# Replacements in a minibinder against a Bacteroidota signal peptide protein

The target is a signal peptide protein from Bacteroidota, possibly one domain of it: MNRTFIALIFIFNFVFASSGQSPLGIWKTVDDESGKEKSYVEIFEKNGKLYGKVVKLLEGATTDVCTACKGTKKGKKLVGMEILWDLSKSGKVWDDGTIMDPKNGKEYSCKIELEGQDKLKVRGYLGFSLLGRTQTWFRVK

Starting binder: MSEEDLMRAALKLFYAIATRDDRRARRSYRRLVGMIRRSPFLDDQSLRELRALYAAYLRMRAAERGQ

Predicted structure:
């Protein structure tokens, strides 16, 4: 029996099983008020946690700098800025993270969950997830 | 309406539920519903989850009293 054939099957199955079931990648955000496409956000993993940075602004963006941000983010360009950080995996959900709204500089507790392969439910909340707001982001790649 | 006001209202409801104080739970629930409806931040999911929570409490209490 060819041992190389068995090894290829394992590698092939592992790659397919792990792809498309992850929040990693580039996501399109939509402005709730205008309905226009606002930005691309890249979600990436670092040290077992998820982060998200703005990689592109779209026509729905109202500004390109965060004048309302705090600390080192105040007045900085949105492209390249981390707006989502420290999400930890808990089953199907990544939670206990923080999301920052560049419009007002406010930071909220955050959890995210895939809905299928191409939608991401992003909930920002005040202490309890009950007191929150959910947005849907759409996979770009 | 401040984020602290929302948190305090939610805590009052949770304490009333935990202590099985039906009158305070109803009062706190109604107040929190009104606050959520007026909040520019909170969404309909917040209201649906609150209503589901309160409905679950009422079912639990009815089962306890029907014993």
């Amino acid at each position: 029996m060819n041992r190389t054939f068995i090894a290829l099957i394992f590698i092939f199955n592992f790659v397919f099983a792990s792809s498309g079931q992850s929040p990693l990648g580039i996501w399109k955000t939509v402005d709730d008020e205008s309905g226009k496409e606002k930005s691309y956000v890249e979600i990436f993993e670092k040290n077992g946690k998820l982060y998200g940075k703005v990689v592109k602004l779209l026509e729905g963006a109202t500004t390109d700098v965060c004048t309302a941000c705090k600390g080192t983010k105040k007045g900085k360009k949105l492209v390249g800025m981390e707006i989502l950080w420290d999400l930890s995996k808990s089953g199907k959900v990544w939670d206990d993270g923080t999301i920052m709204d560049p419009k007002n500089g406010k930071e909220y507790s955050c959890k995210i969950e895939l809905e299928g392969q191409d939608k991401l439910k992003v909930r920002g909340y005040l202490g309890f997830s009950l007191l929150g707001r959910t947005q849907t982001w759409f996979r770009v790649k | 309406m401040s984020e602290e006001d929302l948190m305090r209202a939610a805590l009052k409801l949770f304490y009333a539920i935990a202590t099985r104080d039906d009158r305070r739970a109803r009062r706190s629930y109604r107040r929190l519903v009104g606050m959520i409806r007026r909040s520019p931040f909170l969404d309909d999911q917040s209201l649906r989850e609150l209503r589901a929570l309160y409905a679950a409490y009422l079912r639990m209490r009815a089962a306890e009293r029907g014993q």

Every structure and every effect on binding here is a computed prediction, not a measurement.

## F41→W

Q: Does binder replacement F41→W tighten or loosen the modelled complex?

A: It tightens it. In the binder's loop, F41 touches target Y108 and L126 and makes a backbone hydrogen bond to target R133. Tryptophan keeps these and adds contact with target G124, G132 and R133, so its larger ring probably covers this surface better. This mutant becomes the current lead.

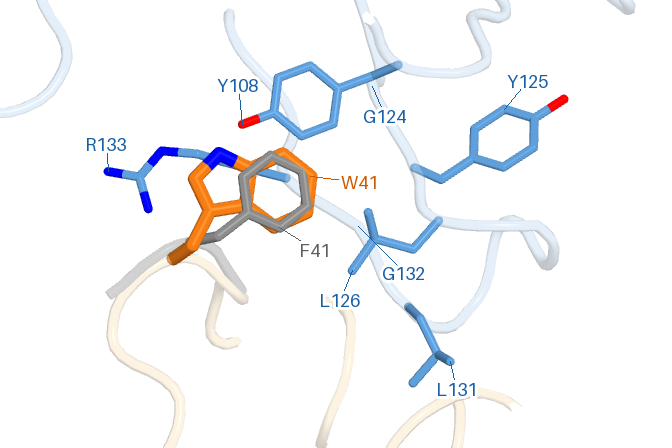
F41→W, with the old side chain gray, the new one orange and target residues, including Y108, L126 and R133, blue. The close-ups each come from a single predicted structure, whose polar contacts are dashed; the text counts only contacts that most of the models share.

## A10→Y

Q: Is predicted binding better or worse with A10→Y?

A: Worse, so alanine stays. On helix 1, A10 meets target F128. Tyrosine also reaches target L130 and L131, but binder F14 loses target F128, suggesting that the two binder rings compete.

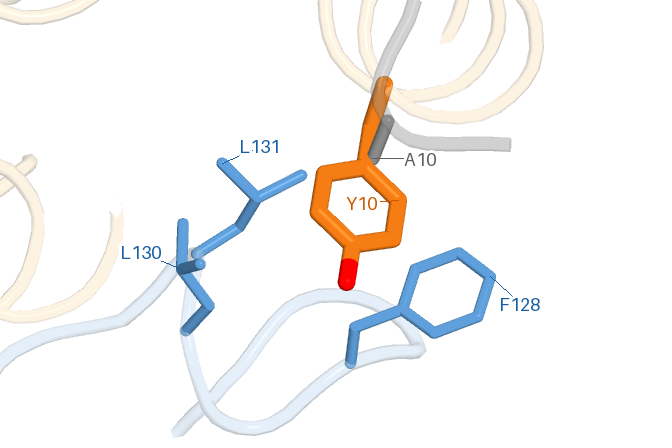
A10→Y beside target F128, L130 and L131.

## F14→L

Q: Does the F14→L mutant lose or gain predicted affinity?

A: Neither appreciably, and the current lead stands. Either side chain on helix 1 touches target F128, so the ring seems dispensable. Elsewhere, binder E49 gains a salt bridge to target R123 and a hydrogen bond to target S129, while binder I36 loses target L131.

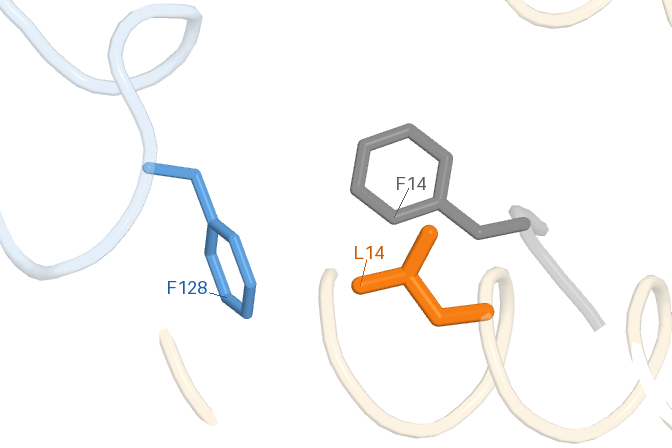
F14→L beside target F128.

## L50→F

Q: True or false: L50→F boosts predicted affinity.

A: False; it goes down, and leucine stays. On helix 3, L50 rests against target L130. Phenylalanine touches target L131 as well, so the contacts alone do not explain the loss.

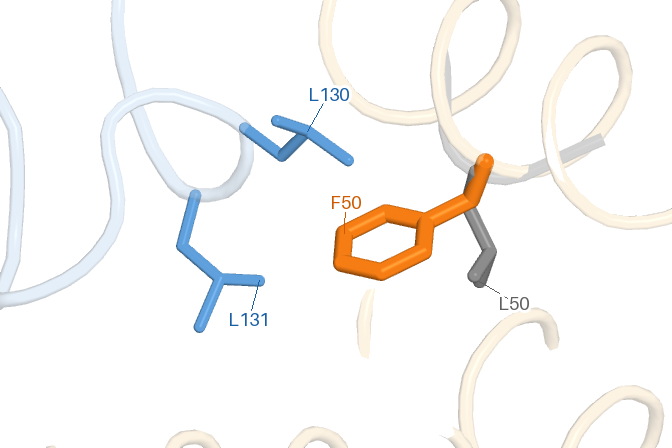
L50→F beside target L130 and L131.

## E3→I, L6→R and L53→Y

Q: If the current lead acquires E3→I, L6→R and L53→Y, which way does predicted binding move?

A: Sharply downward, and none is kept. Beforehand, helix 1's E3 touches target L126, binder L6 grazes target L126 and L131, and helix 3's L53 grazes target L130. The mutant cannot be placed reliably. A charge beside leucines may be unfavorable, but no replacement can be blamed individually.

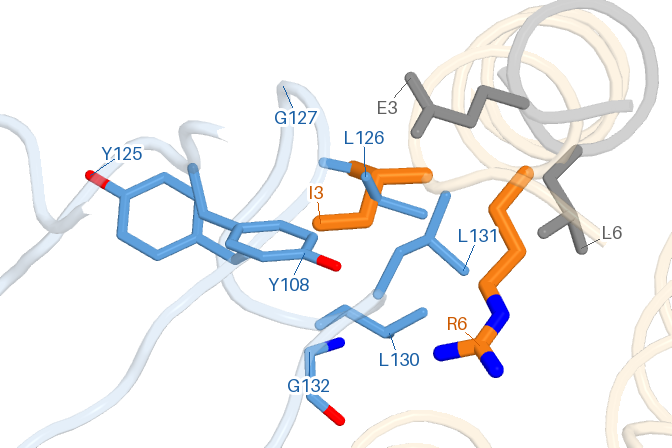
E3→I and L6→R laid onto the earlier pose, near target L126 and L131.

## E3→S, M7→I and F14→L

Q: Do E3→S, M7→I and F14→L together tighten or loosen the modelled complex?

A: They tighten it, and all three helix 1 replacements join the current lead. Position 3 still touches target L126, and position 14 target F128. Position 7 shifts from target G127 and F128 to L126 and G127. Since F14→L alone is about neutral, the gain probably involves the other replacements or the combination.

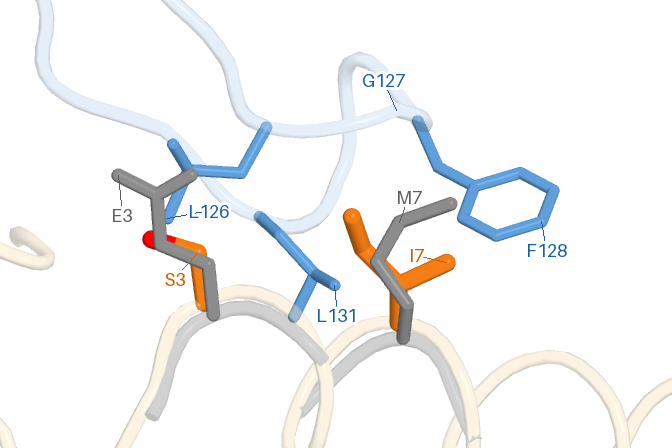
M7→I and E3→S near target L126, G127 and F128.

## L42→P

Q: Does L42→P leave predicted binding better or worse?

A: Far worse, so leucine stays. In the binder's loop, L42 lies against target L131 and G132, whereas proline only brushes G132. Binder P40 gains a backbone hydrogen bond to target R133 and binder W41 reaches target Y125, but these apparently cannot replace the lost hydrophobic contact.

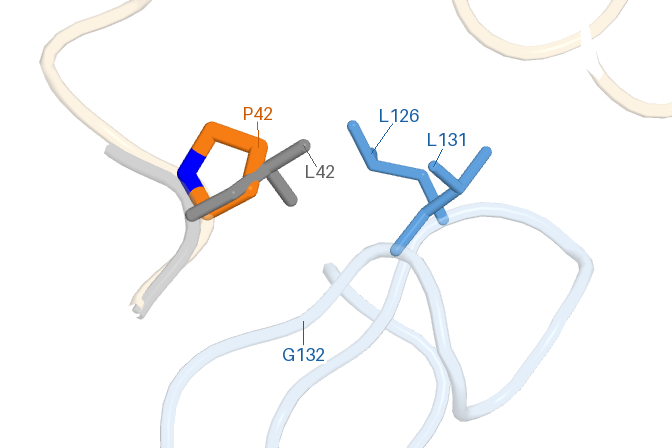
L42→P near target L126, L131 and G132.

## E49→A

Q: Does the E49→A mutant lose or gain computed affinity?

A: It loses affinity and is dropped. Both residues touch target L130 from helix 3. Glutamate's length or charge may matter, though the contacts do not show why.

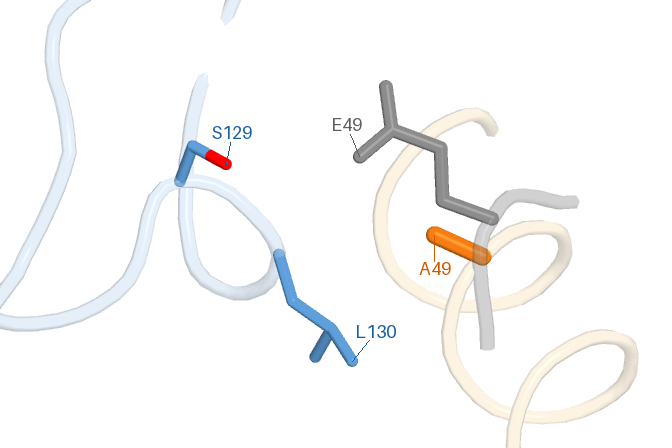
E49→A beside target S129 and L130.

## L42→S

Q: True or false: L42→S raises predicted affinity.

A: False; it falls steeply, and leucine stays. No dependable bound arrangement emerges. Small, polar serine presumably cannot reproduce the loop leucine's fit against target L131 and G132.

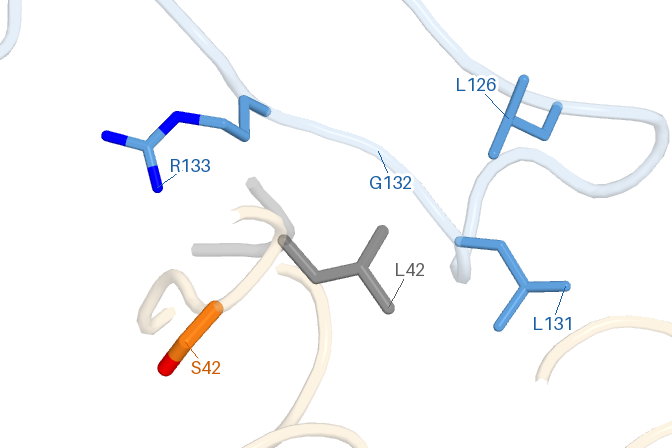
L42→S near target L131, G132 and R133.

## I7→M

Q: If the current lead acquires I7→M, where does predicted binding go?

A: Downward, so isoleucine stays. Restoring methionine on helix 1 trades target L126 for F128 while keeping G127. This isolates a contribution from binder I7, whose branched shape may fit better against target L126.

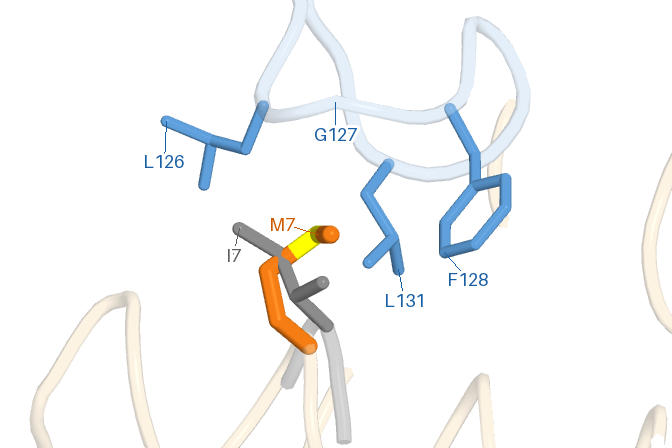
I7→M near target L126, G127 and F128.

## A10→R

Q: Does A10→R tighten or loosen the modelled complex?

A: It loosens it greatly and is discarded. Where alanine touches only target F128, arginine adds L130 and L131 and hydrogen bonds to the target backbone at L126, F128 and S129. Binder I7 loses target G127. Burying a charge in this hydrophobic loop may cost more than the bonds repay.

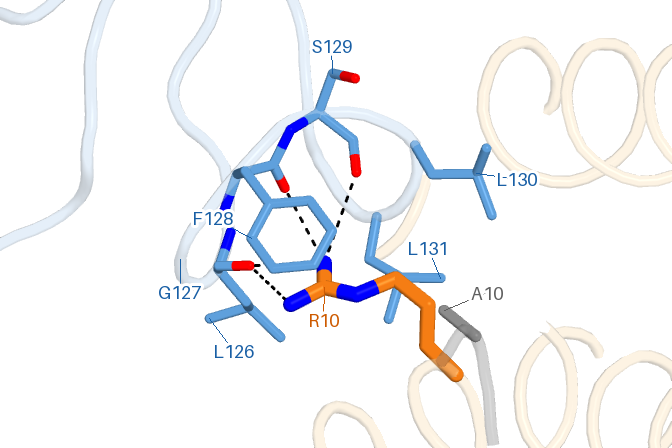
A10→R beside the target stretch from L126 to L131.

## E49→Q

Q: Is binding expected to be better or worse with E49→Q?

A: Worse, and glutamate stays. Glutamine preserves the contact with target L130, though binder I7 loses target G127. Since glutamine is similar in size but neutral, this and the alanine result suggest that the negative charge helps.

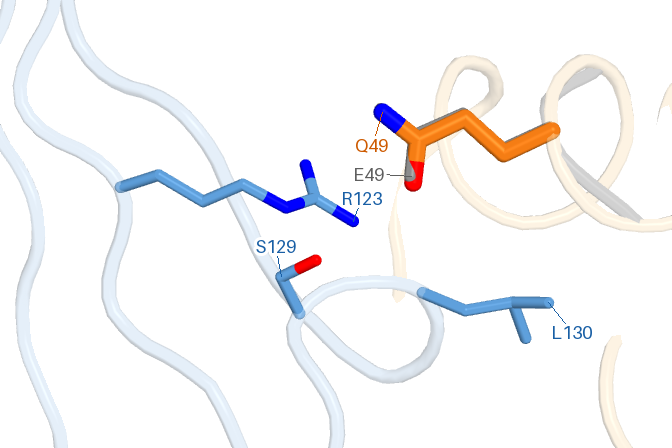
E49→Q near target R123, S129 and L130.

## A10→Y alongside S3, I7 and L14

Q: Does A10→Y lose or gain predicted affinity now that the current lead carries S3, I7 and L14?

A: It gains affinity and joins the current lead. Tyrosine again extends alanine's contact with target F128 to L130 and L131. Binder L14 loses its close contact with target F128, while binder I7 picks that residue up in place of target G127.

The reversal points to the altered helix 1 neighbors. Leucine at binder position 14 may leave more room for the ring, but no mutant isolates that effect.

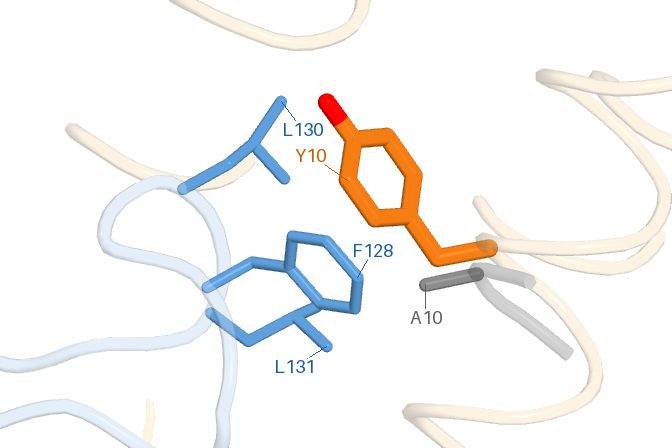
A10→Y with target F128, L130 and L131.

## E49→Q alongside Y10

Q: True or false: with binder Y10 in place, E49→Q boosts predicted affinity.

A: False; it drops again, and glutamate stays. Both side chains touch target L130. Attraction to target R123 might explain the preference, although the salt bridge seen in the F14→L mutant is absent from the current lead.

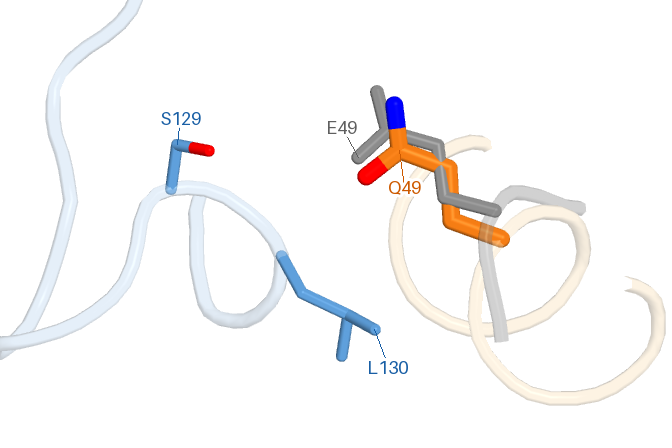
E49→Q beside target S129 and L130.

## S3→L

Q: If the current lead acquires S3→L, which way does predicted binding move?

A: Far downward, so serine stays. Leucine still touches target L126 from the start of helix 1, but binder W41 loses that residue, binder I7 loses target F128, and binder I36 loses target L131. The added hydrophobic bulk may shift how the binder sits.

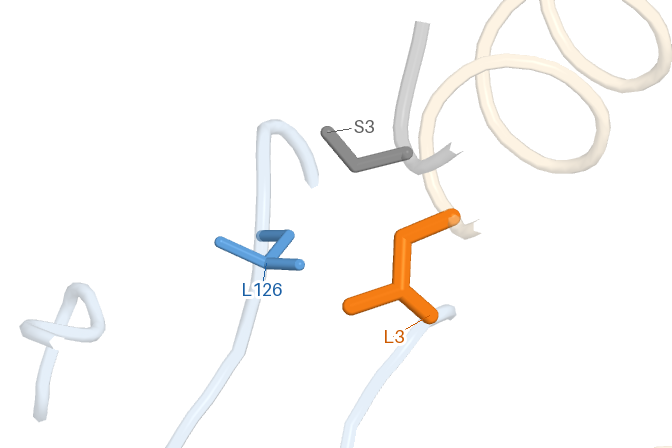
S3→L beside target L126.

## L14→Y, E49→I and L50→D

Q: Do L14→Y, E49→I and L50→D tighten or loosen the modelled complex?

A: They loosen it greatly, and none is kept. In the current lead, L14 skims target F128, while binder E49 and L50 meet target L130. The mutant's placement is too uncertain to read contacts from. Aspartate beside a target leucine is a plausible liability, but the three effects cannot be separated.

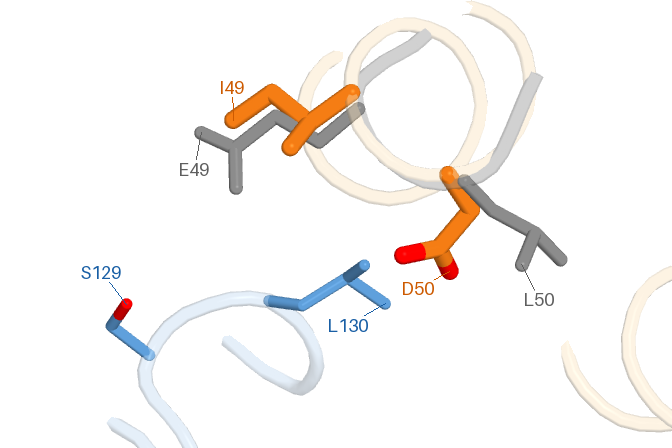
E49→I and L50→D laid onto the earlier pose, beside target S129 and L130.

## S46→E, E49→K and L50→Q

Q: Do S46→E, E49→K and L50→Q leave predicted binding better or worse?

A: Far worse, and the current lead stands. On helix 3, S46 hydrogen bonds to target R123 and the target backbone at L130 and G132, while binder E49 and L50 touch target L130. The mutant yields no trustworthy complex. Crowding at position 46, charge reversal at 49 and polarity at 50 could each contribute.

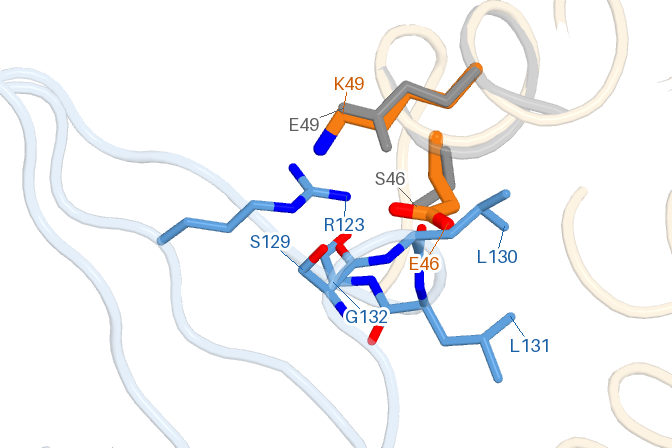
S46→E and E49→K laid onto the earlier pose, near target R123, L130 and G132.

## L42→A

Q: Does the L42→A mutant lose or gain computed affinity?

A: It loses a great deal and is dropped. Alanine gives up target L131 and G132 for a backbone hydrogen bond to target R133. Binder W41 gains a backbone bond to target G132, but binder I7 and I36 lose hydrophobic contacts. Together with proline and serine, this suggests that leucine anchors the binder's loop.

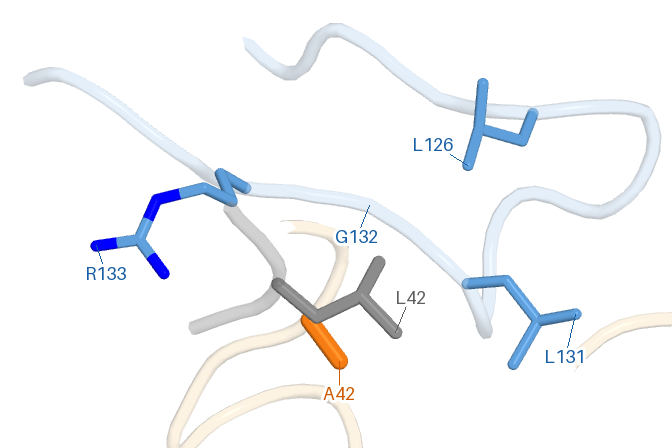
L42→A near target L131, G132 and R133.

## L50→F alongside S3, I7, Y10 and L14

Q: True or false: L50→F boosts the current lead's predicted affinity.

A: False; it falls sharply, and leucine stays. Phenylalanine again touches target L131 as well as L130, and this time binder I36 loses target L131. The ring may fit poorly here in both backgrounds.

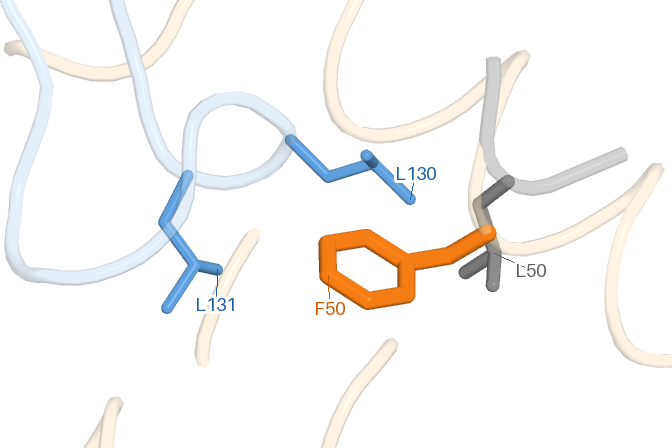
L50→F with target L130 and L131.

## What this target wants from a binder

The best design carries E3→S, M7→I, A10→Y, F14→L and F41→W, and is predicted to bind far better than the starting binder.

Final sequence: MSSEDLIRAYLKLLYAIATRDDRRARRSYRRLVGMIRRSPWLDDQSLRELRALYAAYLRMRAAERGQ

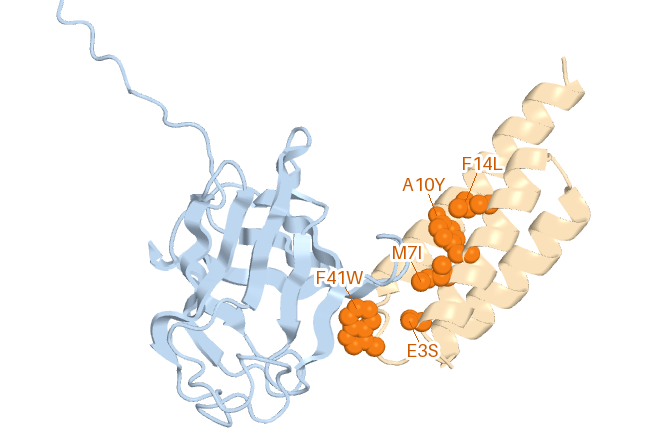
The final complex, with the target pale blue, the binder pale orange and side chains that differ from the start as orange spheres.

The predictions favor fitted hydrophobic cover over the target loop from L126 to L131. On the binder, that means a broad aromatic ring at 41, leucines at 42 and 50, and isoleucine at 7, with L11 and I36 adding contact. Tyrosine at 10 helps in the company of S3, I7 and L14, but hurts with the original neighbors.

Beside this patch, binder D43 forms a salt bridge with target R123, and binder D43, Q45 and S46 share hydrogen bonds with target R123, L130, G132 and T134. None of these three is tested alone. At binder position 49, glutamate is favored over alanine or glutamine.

The predictions disfavor proline or small residues at 42, leucine at 3, arginine at 10 and phenylalanine at 50, even where these create new contacts.